The target is a bacterial repeat domain-containing protein from a Verrucomicrobiota bacterium: MWLNWSDSGAISHTVAPTTNKTYTATFKTQYHLTMTHGTGGTVSPMSGWKNGGTAISISAMPASGFSFTNWNGSGTGSYSGSNNPASITMGGPITETATFTHN

The starting binder is an antibody Fv: VH: EVKLEESGGGLVQAGGSMKLSCVASGFTFSVKKMNWVRQSPEKGLEWVAEILDQNQNYATHYAESVKGRFSISRDDSRSTVYLQMNNLRAEDTGIYYCTRFEYDGSKMKYYWGQGTSVTVSS VL: DIVLTQSPASLAVSPGQRATISCRPSESLDGGFFYPLNWFQQKPGQPPKLLIYAASKLESGVPARFTGSGSGTDFSLNIHPMEEDDIAMYFCQQTEETPYTFGGGTKLEIK

The predicted pose of the binder on its target:
């Protein structure tokens, strides 16, 4: 878990205040987004850690001779359907898989 | 042909309210997400809000600068998206565009309306 | 939020010469296979018009003298040869995550 100090913004540093100051700790929960795809295209973004509550735009790009069919998503905030790009919201770990069909 | 037509802009006093509309045609509105983007000389282009389709329970997302004051909504039977703007500030002054974008195959389709002007006076 | 720093704010280029506009995201865009970065042209009294999507792909009907390139935190729009019709404002936009932020814009003029 991340800790961010409002006075300096630094993590894991020693603070020796000489005045009365209010220090605010901020915690950010992150969840992993796993992006995969079937044969016939690519996806964006790459798999990675995303801040909780973040709305991510996922896109599929079919290769020549293929058409995008759908997303199959799992996890809280995932998307399943044919929108491209699609919007997902990181409410937990998400896996999204794009499927393509040969023309 | 895809067409987006905004309306409802005008002059309003700071602290006041205004509701914008965007009527859409030329696509199946009920299965598409929609956006509002605004533009001012001082701040340039700013994304304001999005509303997802029925499949995702019309979930909404807002720019931090408008969160709590603006509400995006839609009426699929009228192919219309709305932006309710409350507690308006001078910095909300600008041209408000209704937009949508999607990939059609490997090609991006990005649609803008002509915009509706909002002026917030003190 | 992913902040897009666009430079220069204003640029004057002689016809036939090269115009180059920079867009630098505050966080690396996670492109992998393609980057969710768009370029728009805007003329007075009109909405923005898409020129380039996925950082480098040319929109239908846009002249080939417009070229997009870059990756990660460093993107550019190149116009060569510069023509009078290209006098406009130019904006980059990222669509990786909300808020879908725009660059501050570049005013391109004839020198």
């Amino acid at each position: 878990m991340w800790l961010n100090w409002s006075d300096s913004g630094a993590i894991s540093h020693t603070v020796a205040p000489t005045t009365n100051k209010t220090y605010t700790a901020t915690f950010k929960t992150q969840y992993h987004l796993t992006m995969t795809h079937g044969t016939g295209g690519t996806v964006s973004p790459m798999s990675g850690w995303k801040n909780g509550g973040t709305a991510i735009s996922i896109s599929a790009m079919p290769a020549s001779g293929f058409s995008f069919t759908n997303w199959n998503g799992s996890g809280t905030g995932s998307y399943s359907g044919s929108n491209n790009p699609a919007s997902i919201t990181m409410g937990g770990p998400i896996t999204e898989t794009a499927t393509f069909t040969h023309n | 042909e895809v067409k987006l037509e905004e309306s409802g802009g005008g002059l309003v006093q700071a602290g006041g309210s205004m509701k914008l509309s965007c009527v859409a045609s030329g696509f199946t509105f009920s299965v598409k997400k929609m956006n509002w983007v605004r533009q001012s000389p001082e701040k340039g282009l700013e994304w304001v809000a999005e509303i997802l389709d029925q499949n995702q329970n019309y979930a909404t997302h807002y720019a931090e600068s408008v969160k709590g004051r603006f509400s995006i909504s839609r009426d699929d039977s009228r192919s219309t998206v709305y932006l309710q703007m409350n507690n308006l500030r001078a910095e909300d002054t600008g041209i408000y565009y209704c937009t949508r974008f999607e990939y059609d195959g490997s090609k991006m389709k990005y649609y803008w309306g002509q915009g509706t002007s909002v002026t917030v006076s003190s | 939020d992913i902040v897009l720093t666009q430079s220069p704010a204003s640029l004057a280029v002689s016809p036939g010469q090269r115009a180059t506009i920079s867009c630098r995201p505050s966080e690396s865009l996670d492109g992998g296979f393609f980057y969710p970065l768009n370029w728009f042209q805007q003329k007075p009294g009109q909405p923005p018009k898409l020129l380039i999507y996925a950082a480098s792909k040319l929109e239908s009907g846009v002249p080939a003298r417009f070229t997009g390139s870059g990756s990660g935190t460093d993107f550019s729009l190149n116009i060569h040869p510069m023509e009078e019709d290209d006098i406009a404002m130019y904006f980059c936009q990222q669509t990786e995550e909300t808020p879908y932020t725009f660059g501050g814009g570049t005013k391109l003029e004839i020198k």

The site spans target strands that include Thr42 to Ser44, Thr54 to Pro62 and Ala86 to Thr89, along with Lys50 and nearby loop residues such as Pro45, Tyr79 and Pro85. VL lies mainly over the first two stretches, and VH over the region around Pro85. Numbering is sequential along each chain. Binder residues are marked VH or VL, and unmarked residues belong to the target. Every structure and outcome here comes from prediction, and none is measured.

Should the substitution VL E96Q be kept, cut or treated with indifference? Indifference fits, since predicted binding is flat. This CDR-L3 residue makes a backbone-to-backbone hydrogen bond with Ser57 as either glutamate or glutamine. Removing the negative charge alone seems to achieve little, and the starting design remains the baseline.

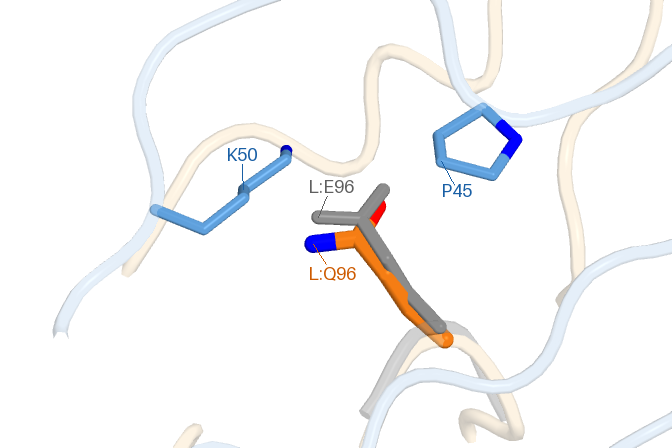
VL E96Q is shown near Pro45 and Lys50, with the old side chain gray, the new one orange and target residues blue. These views use one predicted model apiece and draw its polar contacts as dashes; the text counts only contacts that most of the models share.

How does VL T95S affect the favorability of binding? Predicted favorability goes down, so the substitution is dropped. The threonine in CDR-L3 hydrogen bonds to Ser57 through its backbone, whereas serine only grazes that residue. Threonine's extra methyl group may help hold the loop in shape.

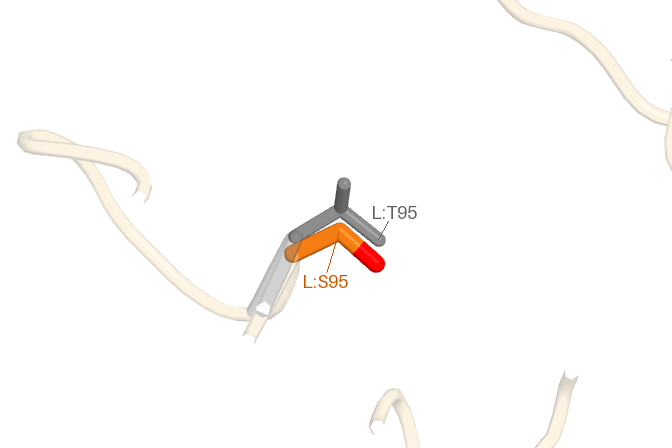
VL T95S is shown, with no target residue near enough to draw.

Do VH N55I and VL F33N together make the Fv bind better? Yes, predicted binding goes up, and this design becomes the baseline. In CDR-H2, VH Asn55 has no lasting target contact, while isoleucine brushes Tyr79 and Ser80. In CDR-L1, VL Asn33 rests against Thr42 as the phenylalanine does but adds a hydrogen bond, as suits an amide beside a hydroxyl-bearing residue. VL Phe34 also gains contact with Thr42. The new bond is a plausible cause, but neither substitution is tested alone.

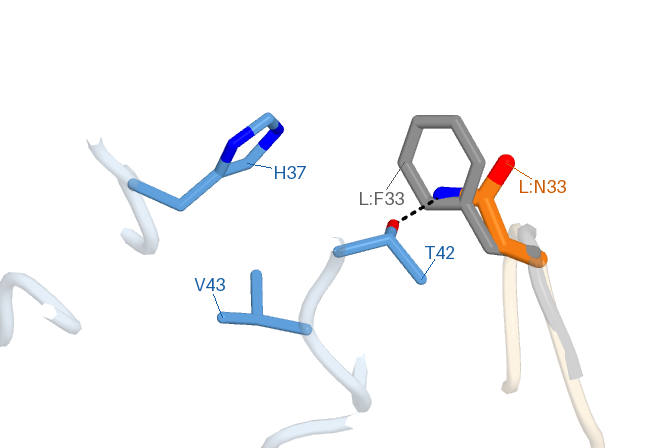
VL F33N is shown with His37, Thr42 and Val43.

Does VL E96Y bring about stronger binding than the baseline's? Yes, stronger binding is predicted, and the tyrosine is carried forward. The backbone bond to Ser57 survives, and the new side chain lies against Pro45 and hydrogen bonds to Lys50. Aromatic rings fit well against proline, and tyrosine's hydroxyl can accept a bond from lysine, which probably explains why it helps where glutamine does not. Nearby, VL Asn33 gains a bond to the Val43 backbone and VL Phe34 reaches Ala60, while VL Glu97 loses contact with Ile56.

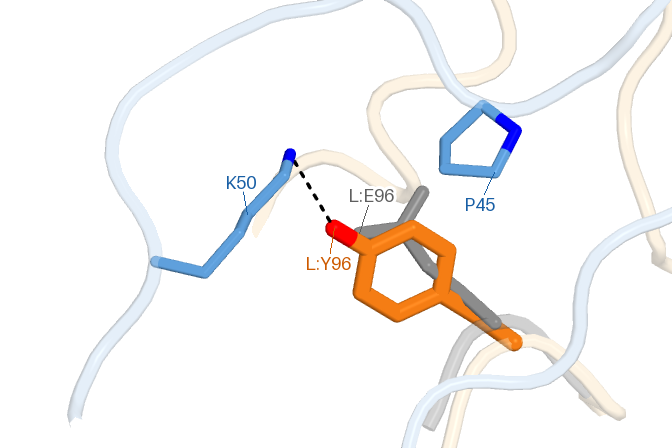
VL E96Y is shown with Pro45 and Lys50.

What is the call on VH Q56L with VH G105V: keep, cut or indifferent? Cut, because predicted binding worsens greatly. In the baseline, VH Gln56 of CDR-H2 leans on Tyr79 and hydrogen bonds to the Ser87 backbone, and VH Gly105 of CDR-H3 just reaches Pro62. The variant cannot be placed reliably on the target, so its contacts are unknown. Leucine's side chain cannot make that bond, and valine may strain a loop that accommodates glycine. Either could be responsible.

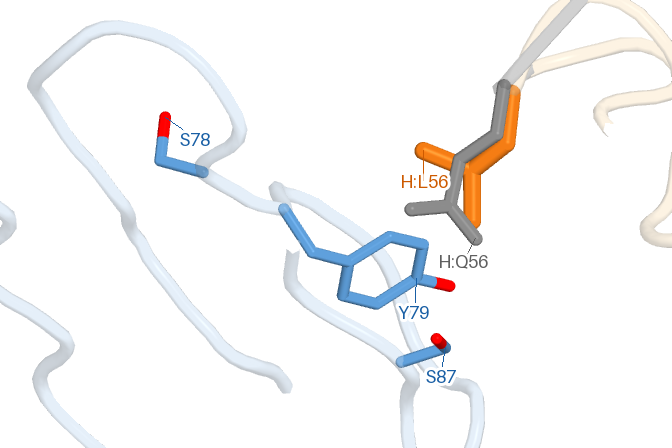
VH Q56L is shown with Ser78, Tyr79 and Ser87, with the variant laid onto the earlier design's pose.

What does VH Y103F do to the favorability of binding? It is essentially unaffected in the prediction, and the baseline stands. Either ring at this CDR-H3 position sits against Ser59, Met61, Asn84 and Pro85, and the backbone bond with Asn84 persists. The hydroxyl appears dispensable here.

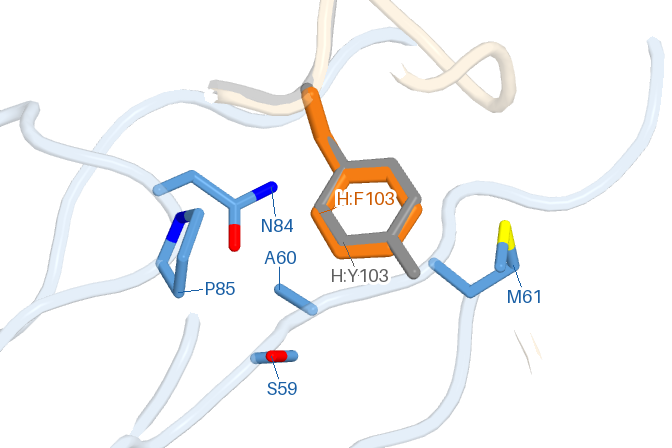
VH Y103F is shown among Ser59, Ala60, Met61, Asn84 and Pro85.

Does the Fv bind better with VH K33E and VH F101H? No, it is predicted to bind worse, and both are dropped. VH Lys33 in CDR-H1 lightly touches Ser57, Pro85, Ala86 and Ser87, and glutamate keeps only the touches on Pro85 and Ser87. In CDR-H3, histidine meets Pro85 as phenylalanine does. The charge reversal or the more polar ring may be the cost, but these small contact changes do not settle it.

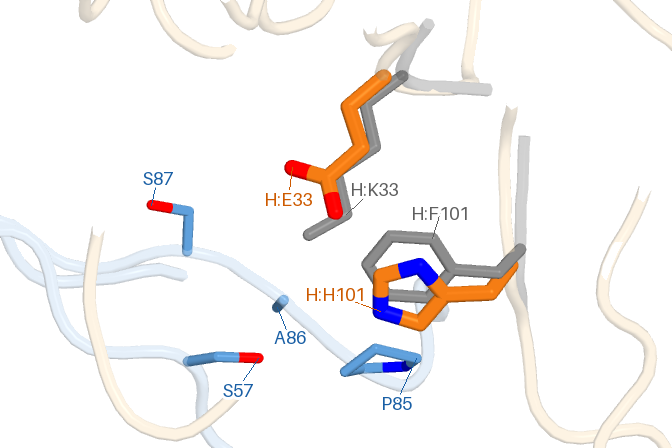
VH K33E and VH F101H are shown with Ser57, Pro85, Ala86 and Ser87.

Do VH Q56N and VL Y96E give stronger binding than the baseline's? No, predicted binding weakens sharply, and neither is kept. No dependable arrangement of the complex emerges. Returning to VL Glu96 removes the tyrosine that engages Pro45 and Lys50, undoing an earlier gain. Asparagine is one carbon shorter than VH Gln56 and may fall short of Tyr79 and the Ser87 backbone, though its share of the loss is unknown.

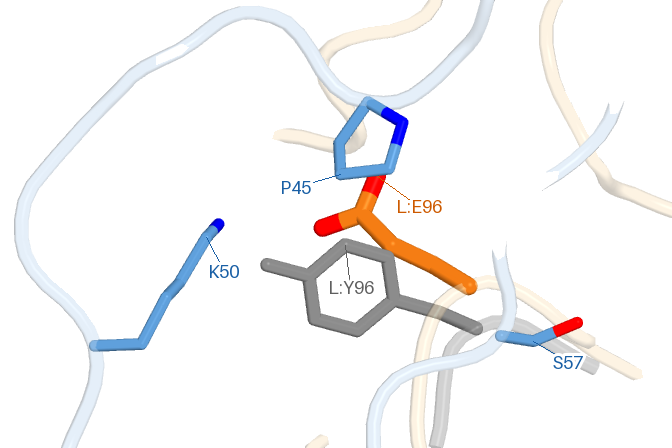
VL Y96E is shown with Pro45, Lys50 and Ser57.

Is VL E97I one to keep, one to cut or a matter of indifference? It is one to keep: predicted binding improves, giving a new baseline. Both side chains at this CDR-L3 position contact Thr54, but with isoleucine present, VL Tyr96 also packs against Ile56 and VL Tyr100 against Ser57. A nonpolar branch may suit the methyl group of Thr54 better than a charged side chain does, letting the loop settle along the strand.

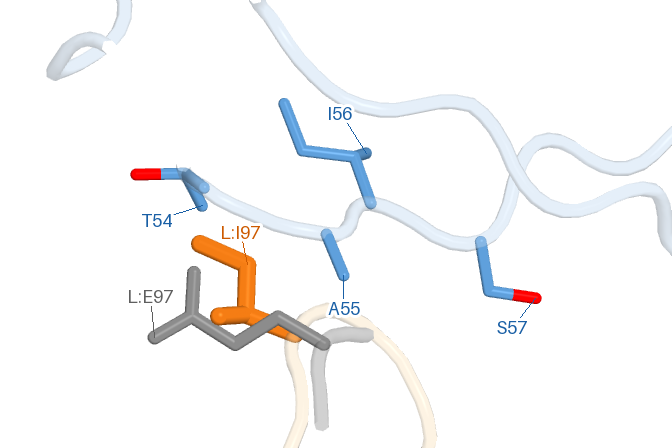
VL E97I is shown beside Thr54, Ala55, Ile56 and Ser57.

How does the favorability of binding respond to VL N33L with VL F34I? It goes down in the prediction, so the pair is dropped. Leucine stays against Thr42 but loses the asparagine's hydrogen bond. Isoleucine retains the phenylalanine's partners, Thr42 to Ser44 and Ser59 to Met61, and the backbone bond to Ser44. The missing bond to Thr42 is the visible suspect, although a smaller side chain might also cover the surface less snugly than the ring.

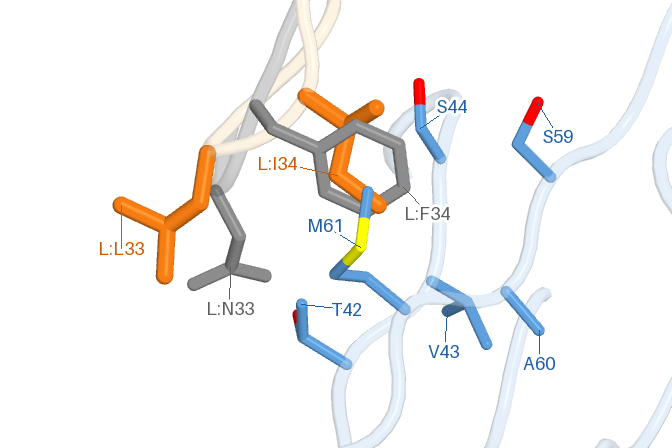
VL N33L and VL F34I are shown with Thr42, Val43, Ser44, Ser59, Ala60 and Met61.

Do VH D53T and VL G31T improve binding? No, predicted binding is far worse, and the baseline stands. VH Asp53 in CDR-H2 hydrogen bonds to Asn83, while threonine there holds no stable contact. In CDR-L1, VL Gly31 only skims Val43, Ser44 and Met46, whereas threonine bonds to Ser44, meets Pro45 and pairs backbones with Met46.

However, VL Asp30 loses its own backbone bond with Met46 and its salt bridge with Lys50, and VL Phe34 leaves Thr42. New contacts from VH Val31 to Asn83, VH Glu50 to Ser87 and VH Ile55 to Tyr79 evidently do not compensate. The damage could come from either chain.

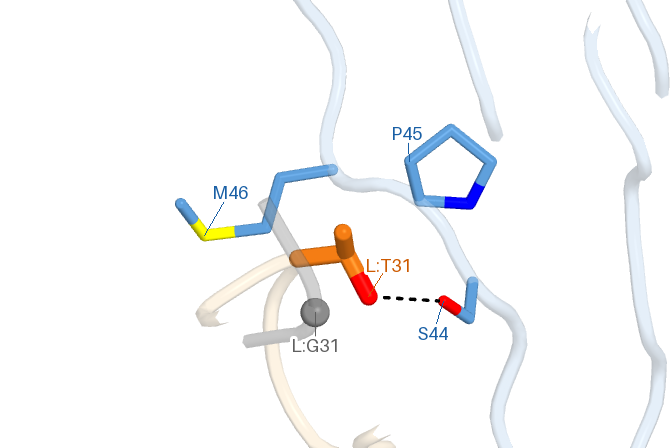
VL G31T is shown with Ser44, Pro45 and Met46.

Does VH F101N with VL T98S produce stronger binding? No, predicted binding roughly matches the baseline, which is retained. Asparagine makes only glancing contact with Pro85, where phenylalanine packs against it. Serine in CDR-L3 preserves both the threonine's packing and its backbone bond with Ala55. Unless the two effects cancel, neither the ring nor the methyl group seems essential.

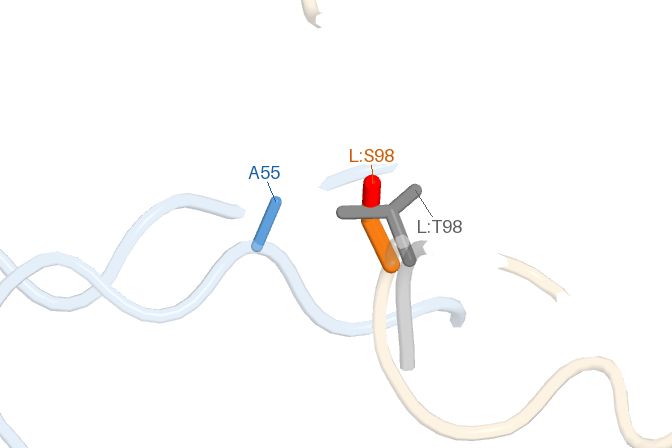
VL T98S is shown with Ala55.

What is the verdict on VH K33V: keep, cut or indifferent? Indifferent, as predicted binding is flat, so lysine stays. Its faint contacts with Pro85, Ala86 and Ser87 give way to an equally faint one with Asn83. The positive charge seems unnecessary, which suggests that the earlier loss with VH K33E and VH F101H involves the added acid, the histidine or both.

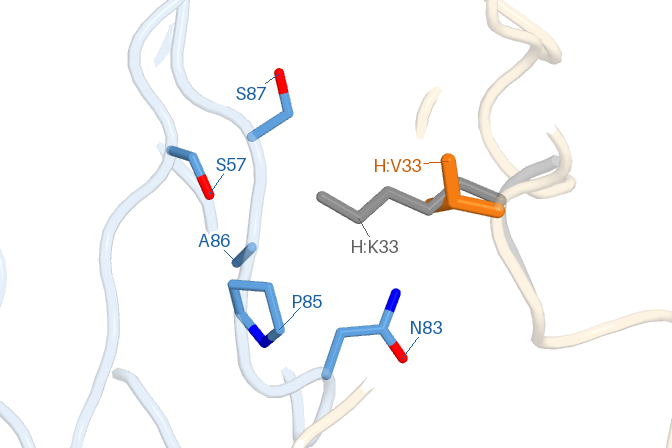
VH K33V is shown with Ser57, Asn83, Pro85, Ala86 and Ser87.

How is the favorability of binding affected by VL Y96I? Predicted favorability falls steeply, and tyrosine stays. Isoleucine keeps the Pro45 contact and the backbone bond with Ser57, but loses the packing against Ile56 and the hydrogen bond to Lys50. VL Asp30 picks up contact with Met46. Hydrophobic bulk alone appears insufficient here, and the long, flat ring with its polar tip is probably what fits.

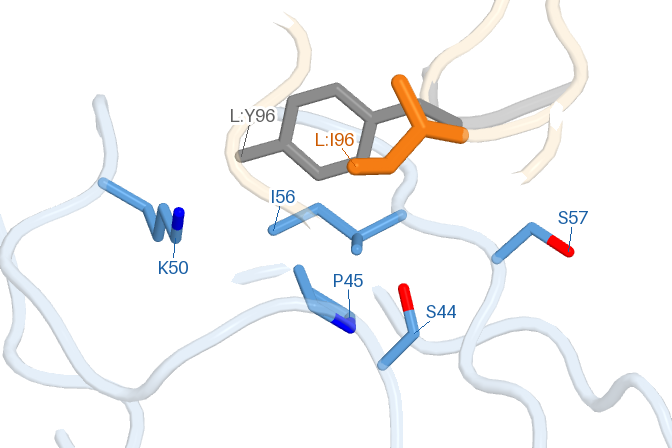
VL Y96I is shown with Ser44, Pro45, Lys50, Ile56 and Ser57.

Does VL Y100W make the Fv bind better? No, predicted binding stays about the same, and the baseline is unchanged. Tryptophan in CDR-L3 keeps the tyrosine's contact with Ser57, adds a hydrogen bond to it and reaches Pro85. Meanwhile VH Tyr103 trades Met61 and Pro85 for Pro62 and Phe68, VH Met108 gains Pro85, and VH His61 loses Ala55. The larger ring seems to redistribute contacts without a net benefit.

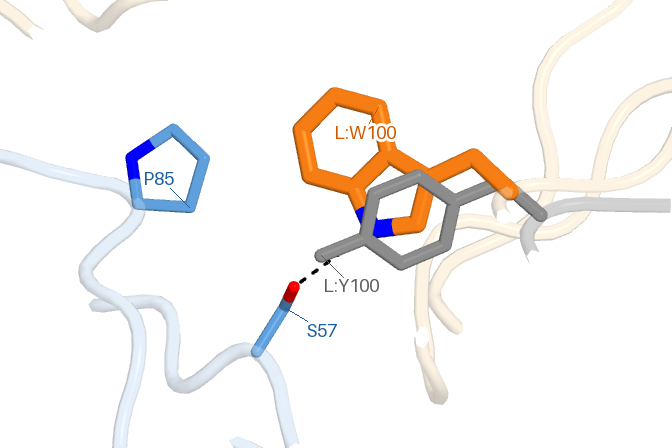
VL Y100W is shown with Ser57 and Pro85.

Is binding stronger with VL G31Y than in the baseline? No, it is predicted to be much weaker, and glycine stays. In place of glycine's light touches, tyrosine presses against Ser44, Pro45, Ser57 and Ser59 and hydrogen bonds with each of those serines. Yet VL Asp30 again loses its Met46 backbone bond and Lys50 salt bridge, and VL Phe34 again leaves Thr42. The same losses accompany VL G31T, suggesting that a side chain here displaces CDR-L1 from more valuable interactions.

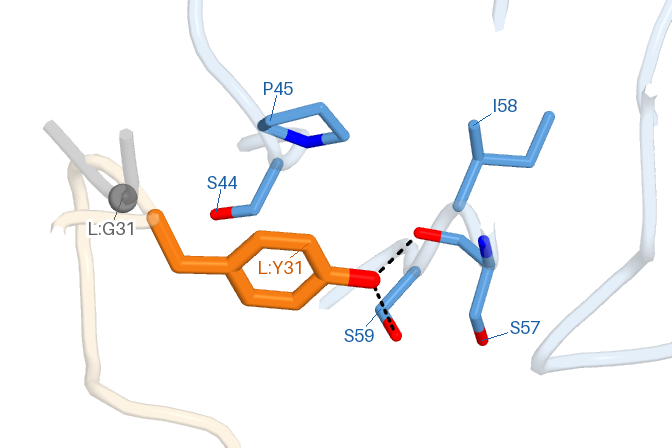
VL G31Y is shown with Ser44, Pro45, Ser57, Ile58 and Ser59.

Should VH F101P be kept, cut or regarded as neutral? It should be cut, since predicted binding worsens. Proline scarcely reaches Pro85, and VH Tyr103 loses that contact too, although the VH Val31 backbone gains a bond to Asn83. Asparagine also gives up the phenylalanine's packing and is tolerated alongside VL T98S, so the likelier cause is that proline's constrained backbone reshapes CDR-H3.

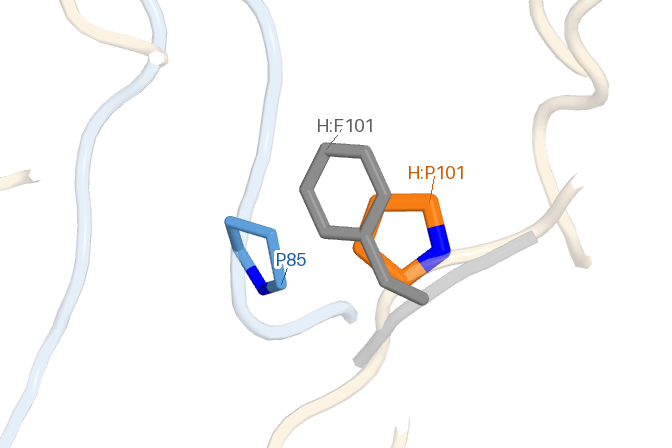
VH F101P is shown with Pro85.

What happens to the favorability of binding with VL I97V? It is about the same in the prediction, so isoleucine remains. Valine keeps the contact with Thr54 and adds one with Ile56. Either branched nonpolar side chain seems to serve.

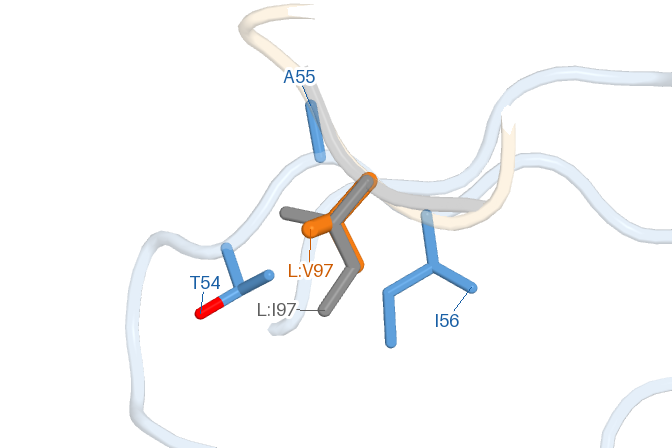
VL I97V is shown with Thr54, Ala55 and Ile56.

The best design overall carries VH N55I, VL F33N, VL E96Y and VL E97I. It has a confidently modelled interface and is predicted to bind far better than the start.

Its sequence is: VH: EVKLEESGGGLVQAGGSMKLSCVASGFTFSVKKMNWVRQSPEKGLEWVAEILDQIQNYATHYAESVKGRFSISRDDSRSTVYLQMNNLRAEDTGIYYCTRFEYDGSKMKYYWGQGTSVTVSS VL: DIVLTQSPASLAVSPGQRATISCRPSESLDGGNFYPLNWFQQKPGQPPKLLIYAASKLESGVPARFTGSGSGTDFSLNIHPMEEDDIAMYFCQQTYITPYTFGGGTKLEIK

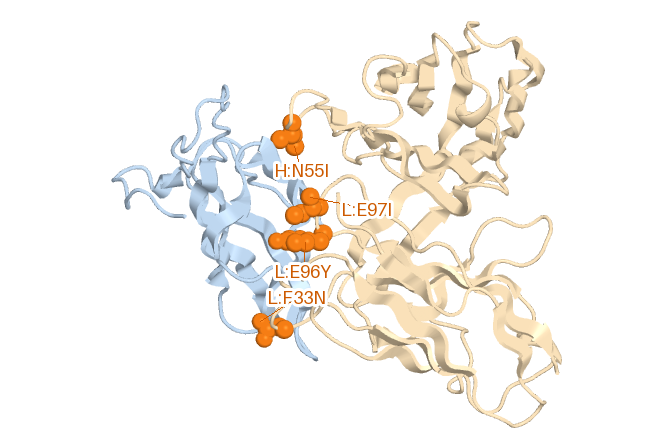
The final complex is shown with the target pale blue, the binder pale orange and the side chains that differ from the start as orange spheres.

Against this target, the predictions favor a CDR-L3 that pairs its backbone with Ala55 and Ser57, places VL Tyr96 against Pro45, Ile56 and Lys50, and offers Thr54 a branched nonpolar residue at VL position 97. In CDR-L1 they favor VL Asp30 for the Lys50 salt bridge, glycine at VL position 31, a hydrogen-bonding side chain at VL position 33 and VL Phe34 across the strands, though the last two are tested only in paired substitutions. On the VH side, the best design holds Asn83 with VH Asp53, and Tyr79 and Ser87 with VH Gln56, both likewise changed only in pairs. VH position 103 supplies an aromatic ring, with or without a hydroxyl.

The predictions argue against added bulk at VL position 31, serine at VL position 95, the loss of VL Tyr96 and proline at VH position 101. They favor adding contacts where the existing backbone bonds and the salt bridge can stay in place.